# Designing an antibody Fv against an IgGFc-binding protein N-terminal domain-containing protein

Target, from the Bacteroidota/Chlorobiota group: MAVVVIKIEQWGNCYHAQDAKVQNNDTVLIATEVQNQQFKIVVPNQDGFFNSSPVITGTVDSNTTLGLGNVTGSGRATKYYTIDPGCEAPPRIIRQS

Starting Fv, numbered sequentially along each chain: VH: EVQLLESGGGLVQPGGSLRLSCAASGFTVSSYPMSWVRQAPGKGLEWVSAISDSTGSTYYADSVKGRFTISRDNSKNTLYLQMNSLRAEDTAVYYCAKNDNGILYWGQGTLVTVSS VL: DIQMTQSPSSLSASVGDRVTITCRASQSNDLGLNWYQQKPGKAPKLLIYAASYLRSGVPSRFSGSGSGTDFTLTISSLQPEDFATYYCQQEDYDDRLTFGQGTKVEIK

All structures and binding effects here are computed predictions, untested by experiment.

## 1. Heavy-chain S31→F

In CDR-H1, the backbone of S31 hydrogen-bonds to target Q18. Is S31→F predicted to harm or help the complex?

Result: Neither; roughly neutral. F31 keeps the bond, which probably needs no particular side chain. The starting Fv remains the working design.

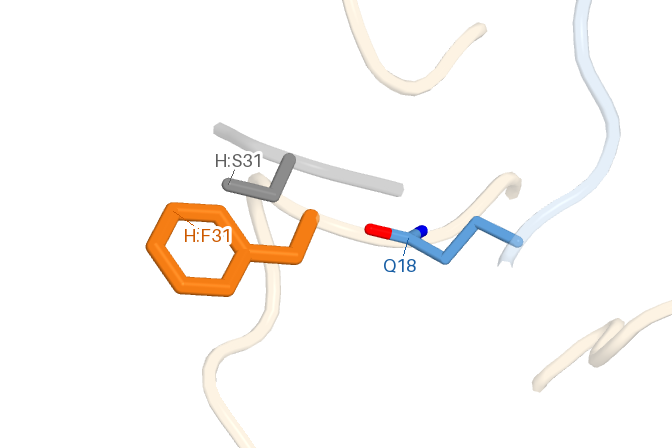
Heavy-chain S31→F beside target Q18, with the old side chain gray, the new one orange and target residues blue. The close-ups each come from a single predicted structure, whose polar contacts are dashed; only those that persist from model to model count as bonds in the text.

## 2. Heavy-chain D53→R

D53 in CDR-H2 forms a salt bridge with target K21. Does D53→R hurt predicted binding?

Result: Yes, badly, and it is dropped. The model no longer places the Fv reliably, probably because arginine turns attraction to K21 into repulsion.

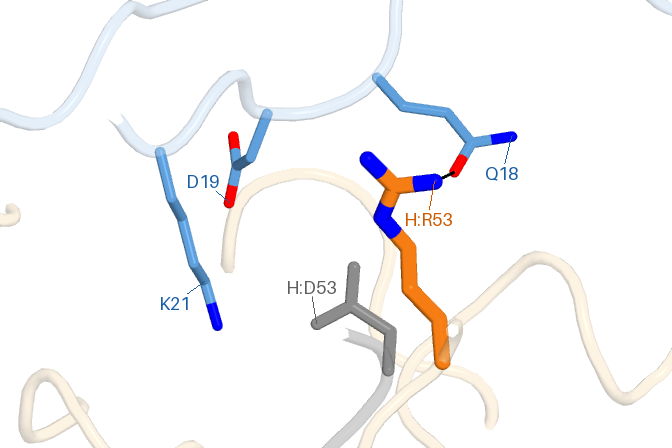
Heavy-chain D53→R with target Q18, D19 and K21.

## 3. Heavy-chain G26→S and light-chain Y93→F/D95→E

G26 in CDR-H1 has no stable target contact. In CDR-L3, Y93 rests against target R76 and I94, and D95 pairs with target K21. Could these mutations tighten the modeled hold?

Result: No, it is much looser, so none is kept. S26 grazes target W11 and E95 retains the salt bridge, but F93 loses I94. Despite gains elsewhere, heavy-chain packing on target H16 and Q18 recedes. No single mutation can be blamed.

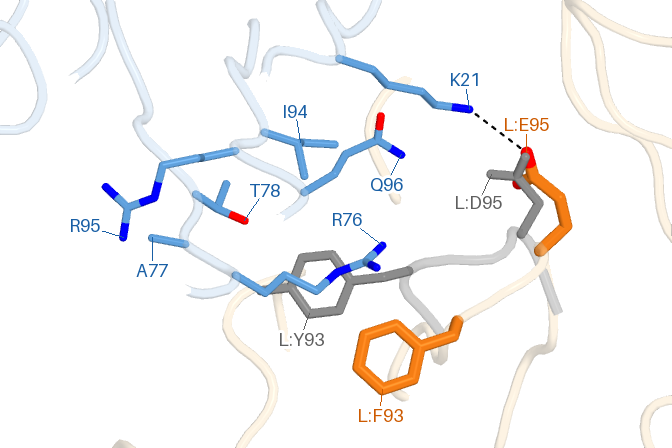
Light-chain Y93→F/D95→E with target K21, R76 and I94.

## 4. Heavy-chain Y32→S and light-chain S56→Y/D95→Y

Y32 in CDR-H1 lies against target W11 and Q18. The backbone of S56 in CDR-L2 bonds to target E88, and D95 pairs with target K21. Is predicted binding better after these mutations, or not?

Result: Not. It is far worse, with no dependable pose, and the set is discarded. Losing both aromatic packing and a salt bridge may explain this.

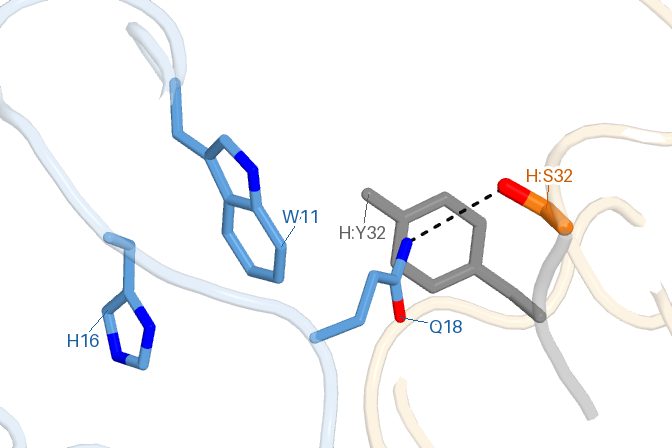
Heavy-chain Y32→S with target W11, H16 and Q18.

## 5. Light-chain L31→K

L31 in CDR-L1 touches target I94, and its backbone bonds to target R92. Is the L31→K variant expected to bind more tightly than the working design?

Result: Yes, more tightly, and it becomes the working design. K31 keeps those contacts and adds a backbone bond to target Y80, against which light-chain A50 now also packs. This closer fit seems to outweigh the positive charge placed near R92.

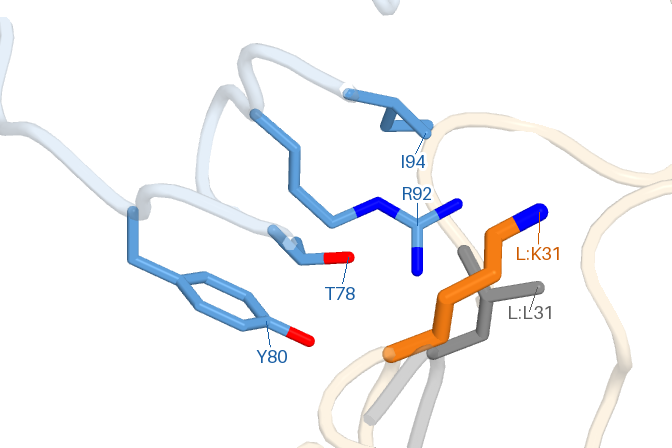
Light-chain L31→K with target Y80, R92 and I94.

## 6. Light-chain K31→A

K31 contacts target Y80, R92 and I94. Is K31→A harmful or helpful to the modeled complex?

Result: Very harmful, so K31 stays. A31 only brushes target T78, and light-chain D30 and Y93 lose hydrogen bonds to it. A longer side chain probably braces the loop against I94, as both leucine and lysine can.

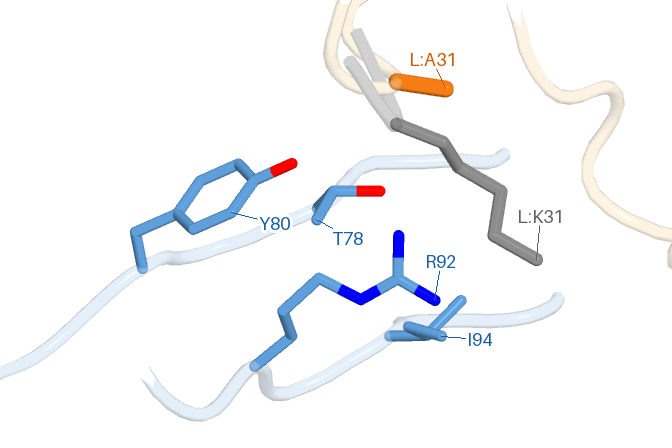
Light-chain K31→A with target T78, Y80, R92 and I94.

## 7. Heavy-chain D100→F/I103→L and light-chain D95→S

In CDR-H3, D100 touches target W11 and hydrogen-bonds to H16, while I103 meets target A89. D95 pairs with target K21. Do these mutations hurt predicted binding?

Result: Yes, severely, and they are rejected. No credible pose emerges. Crowding by phenylalanine or the missing salt bridge could be responsible.

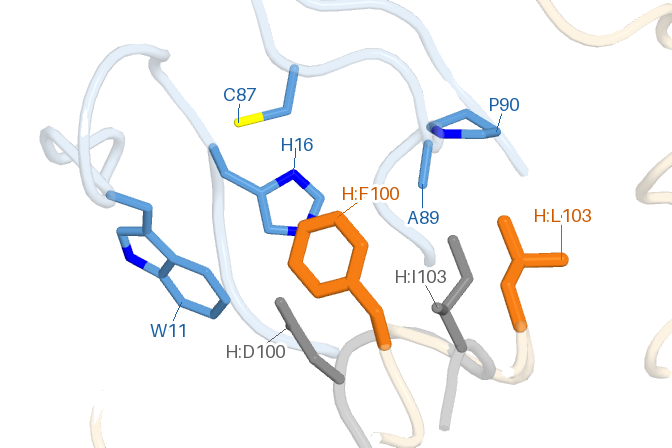
Heavy-chain D100→F/I103→L with target W11, H16, A89 and P90.

## 8. Light-chain L54→I

L54 in CDR-L2 just skims target E88. Could L54→I give a tighter predicted hold?

Result: No, the hold stays similar, and L54 is retained. I54 makes no lasting contact, suggesting that this marginal position contributes little.

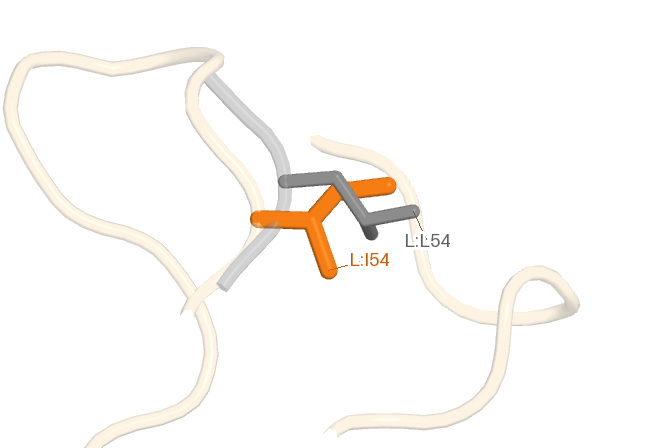
Light-chain L54→I, with no target residue close enough to draw.

## 9. Heavy-chain D100→N/G102→Q and light-chain Y93→F

D100 contacts target W11 and H16, and nearby G102 grazes target D19 and R92. In the working design, Y93 lies along target R76, A77 and I94 and hydrogen-bonds to A77 and T78. Is modeled binding better after these mutations, or not?

Result: Not. It is much worse, the pose is uncertain, and none is kept. Glutamine may not fit where glycine sat, and phenylalanine lacks tyrosine's hydrogen-bonding hydroxyl, but the effects cannot be separated.

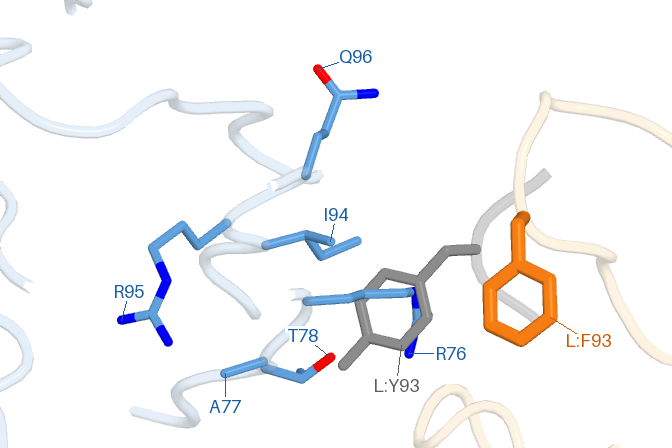
Light-chain Y93→F with target R76, A77, T78 and I94.

## 10. Heavy-chain Y32→F/D100→V and light-chain R55→K

Y32 rests on target W11 and Q18, D100 contacts target W11 and H16, and R55 in CDR-L2 pairs with target E88. Is this variant predicted to bind more tightly than the working design?

Result: Yes, more tightly, and all three carry forward. F32 preserves the ring's packing, V100 keeps W11 but gives up H16, and K55 both packs and pairs with E88. Light-chain D92 gains a salt bridge to target R76, and the heavy-chain N101 backbone bonds to target R92. Less polar surroundings may suit W11, though no mutation earns the credit alone.

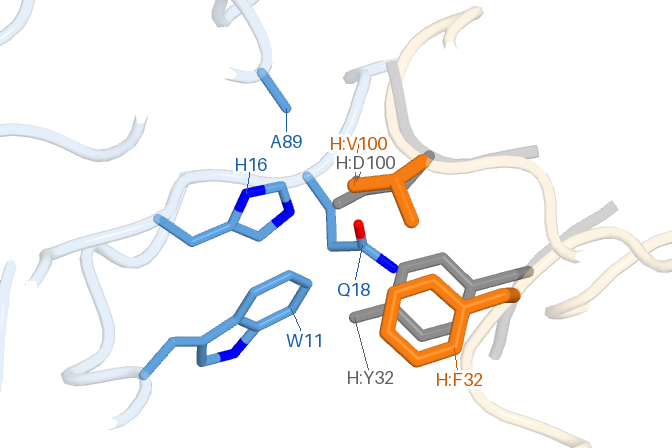
Heavy-chain Y32→F/D100→V with target W11, H16 and Q18.

## 11. Heavy-chain N101→Y

N101 in CDR-H3 hydrogen-bonds to the target backbone at A17, D19 and P90, nestles against Q18, and bonds to R92 through its own backbone. Is N101→Y predicted to be harmful or helpful?

Result: Very harmful, so N101 stays. The model finds no convincing placement. A bulky ring probably cannot fit where the small amide bonds.

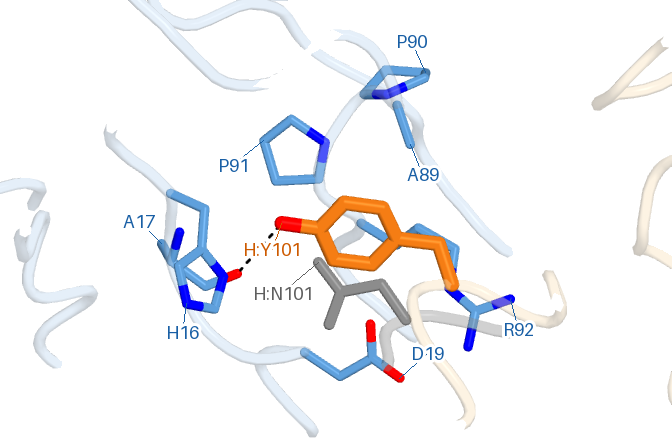
Heavy-chain N101→Y with target A17, D19, P90 and R92.

## 12. Heavy-chain N101→Q

N101 links target A17–D19 with P90 and R92. Does N101→Q hurt modeled binding?

Result: Yes, greatly, and it is dropped. Q101 still bonds to target A17, D19 and R92 and reaches H16, but loses Q18 and P90. Light-chain contacts with target T78, E88 and R92 also fall away. Even one extra methylene appears to unsettle the fit.

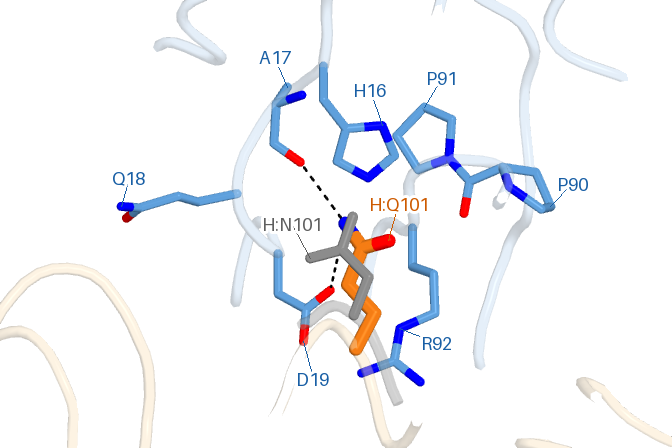
Heavy-chain N101→Q with target H16, A17, Q18, D19, P90 and R92.

## 13. Light-chain Y53→R

Y53 in CDR-L2 makes no consistent target contact. Could Y53→R tighten the predicted hold?

Result: Yes, a tighter hold, and R53 joins the working design. It lightly touches target Y80 and P90, while heavy-chain N101 gains packing on target A89. These small changes do not clearly explain the gain.

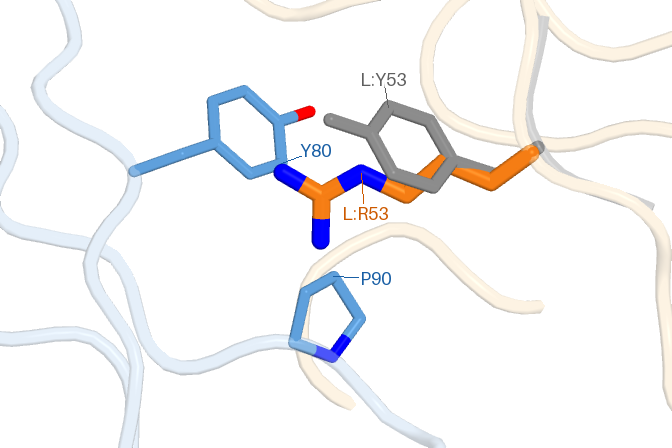
Light-chain Y53→R with target Y80 and P90.

## 14. Heavy-chain F32→Y and light-chain K31→L/K55→R

These mutations restore starting residues. F32 sits against target W11 and Q18, K31 contacts target Y80, R92 and I94, and K55 packs and pairs with target E88. Is predicted binding better afterward, or not?

Result: Not. It is far worse, and the working design stands. Y32 packs as before, but L31 retains only I94 and R55 only the salt bridge. Heavy-chain N101 slips off target A89 and P90. Trial 5 suggests that losing K31 accounts for part of the decline.

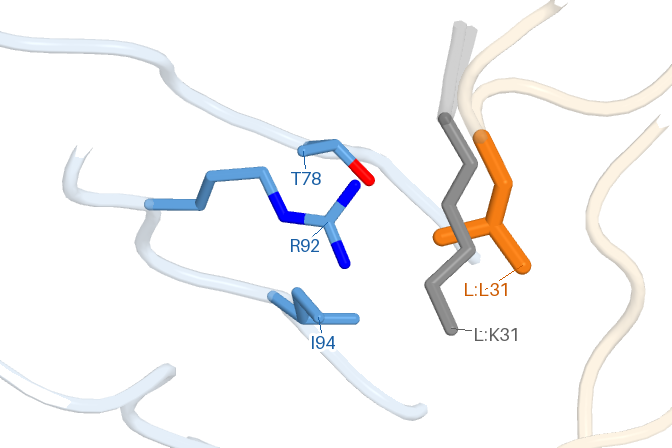
Light-chain K31→L with target T78, R92 and I94.

## 15. Light-chain Y93→V

Y93 covers target R76, A77 and I94 and hydrogen-bonds to T78. Is the Y93→V variant expected to bind more tightly than the working design?

Result: No, less tightly, so Y93 stays. V93 scarcely reaches R76, and CDR-H3 loses packing on target P90, although CDR-L1 gains some contacts. Valine probably cannot replace the ring's reach or the hydroxyl's bonding.

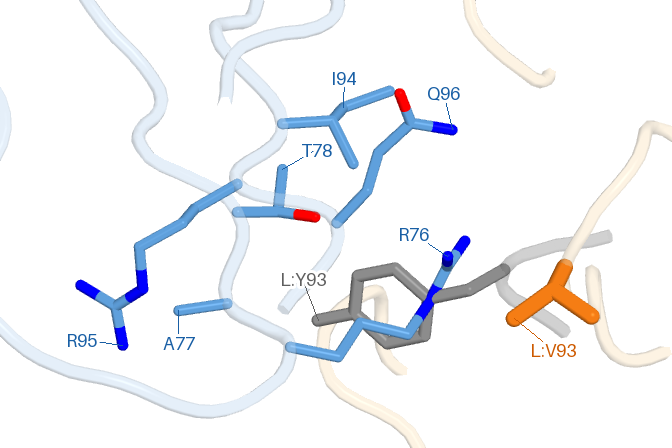
Light-chain Y93→V with target R76, A77, T78 and I94.

## 16. Light-chain S56→Q

S56 bonds to target E88 through both backbone and side chain. Is S56→Q harmful or helpful to the predicted complex?

Result: Neither; about neutral, and S56 is retained. Q56 keeps only the backbone bond, and heavy-chain I103 leaves target P90. The serine hydroxyl seems dispensable.

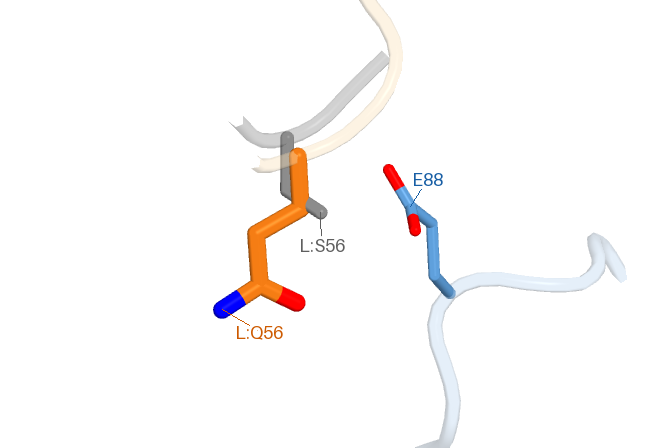
Light-chain S56→Q with target E88.

## The best design

The best design carries heavy-chain Y32→F/D100→V and light-chain L31→K/Y53→R/R55→K. Its interface is confidently modeled, and it is predicted to bind far better than the starting Fv.

Final sequence: VH: EVQLLESGGGLVQPGGSLRLSCAASGFTVSSFPMSWVRQAPGKGLEWVSAISDSTGSTYYADSVKGRFTISRDNSKNTLYLQMNSLRAEDTAVYYCAKNVNGILYWGQGTLVTVSS VL: DIQMTQSPSSLSASVGDRVTITCRASQSNDKGLNWYQQKPGKAPKLLIYAASRLKSGVPSRFSGSGSGTDFTLTISSLQPEDFATYYCQQEDYDDRLTFGQGTKVEIK

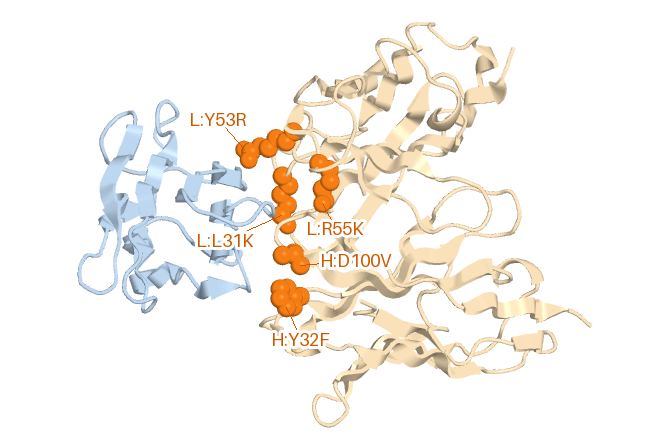
The final complex, with the target pale blue, the binder pale orange and side chains that differ from the start as orange spheres.

## What this target wants

The predictions favor asparagine at heavy-chain 101, fitted between target A17–D19 and P90. Beside target W11, they favor an aromatic ring at heavy-chain 32 and a compact hydrophobic residue at 100, though these changed only in combinations.

On the light chain, they favor lysine at 31, near target Y80, R92 and I94, and tyrosine at 93, along target R76–T78. Arginine at 53 is also preferred, for unclear reasons.

Complementary charges complete the modeled interface. Heavy-chain D53 and light-chain D95 meet target K21, while light-chain E91, D92 and K55 meet target R92, R76 and E88, respectively. Of these, only D53 was changed alone.

The predictions argue against enlarging heavy-chain 101, putting a positive charge at heavy-chain 53, or shrinking light-chain 31 or 93. Heavy-chain 31 and light-chain 54 and 56 tolerate the substitutions tried but gain nothing from them.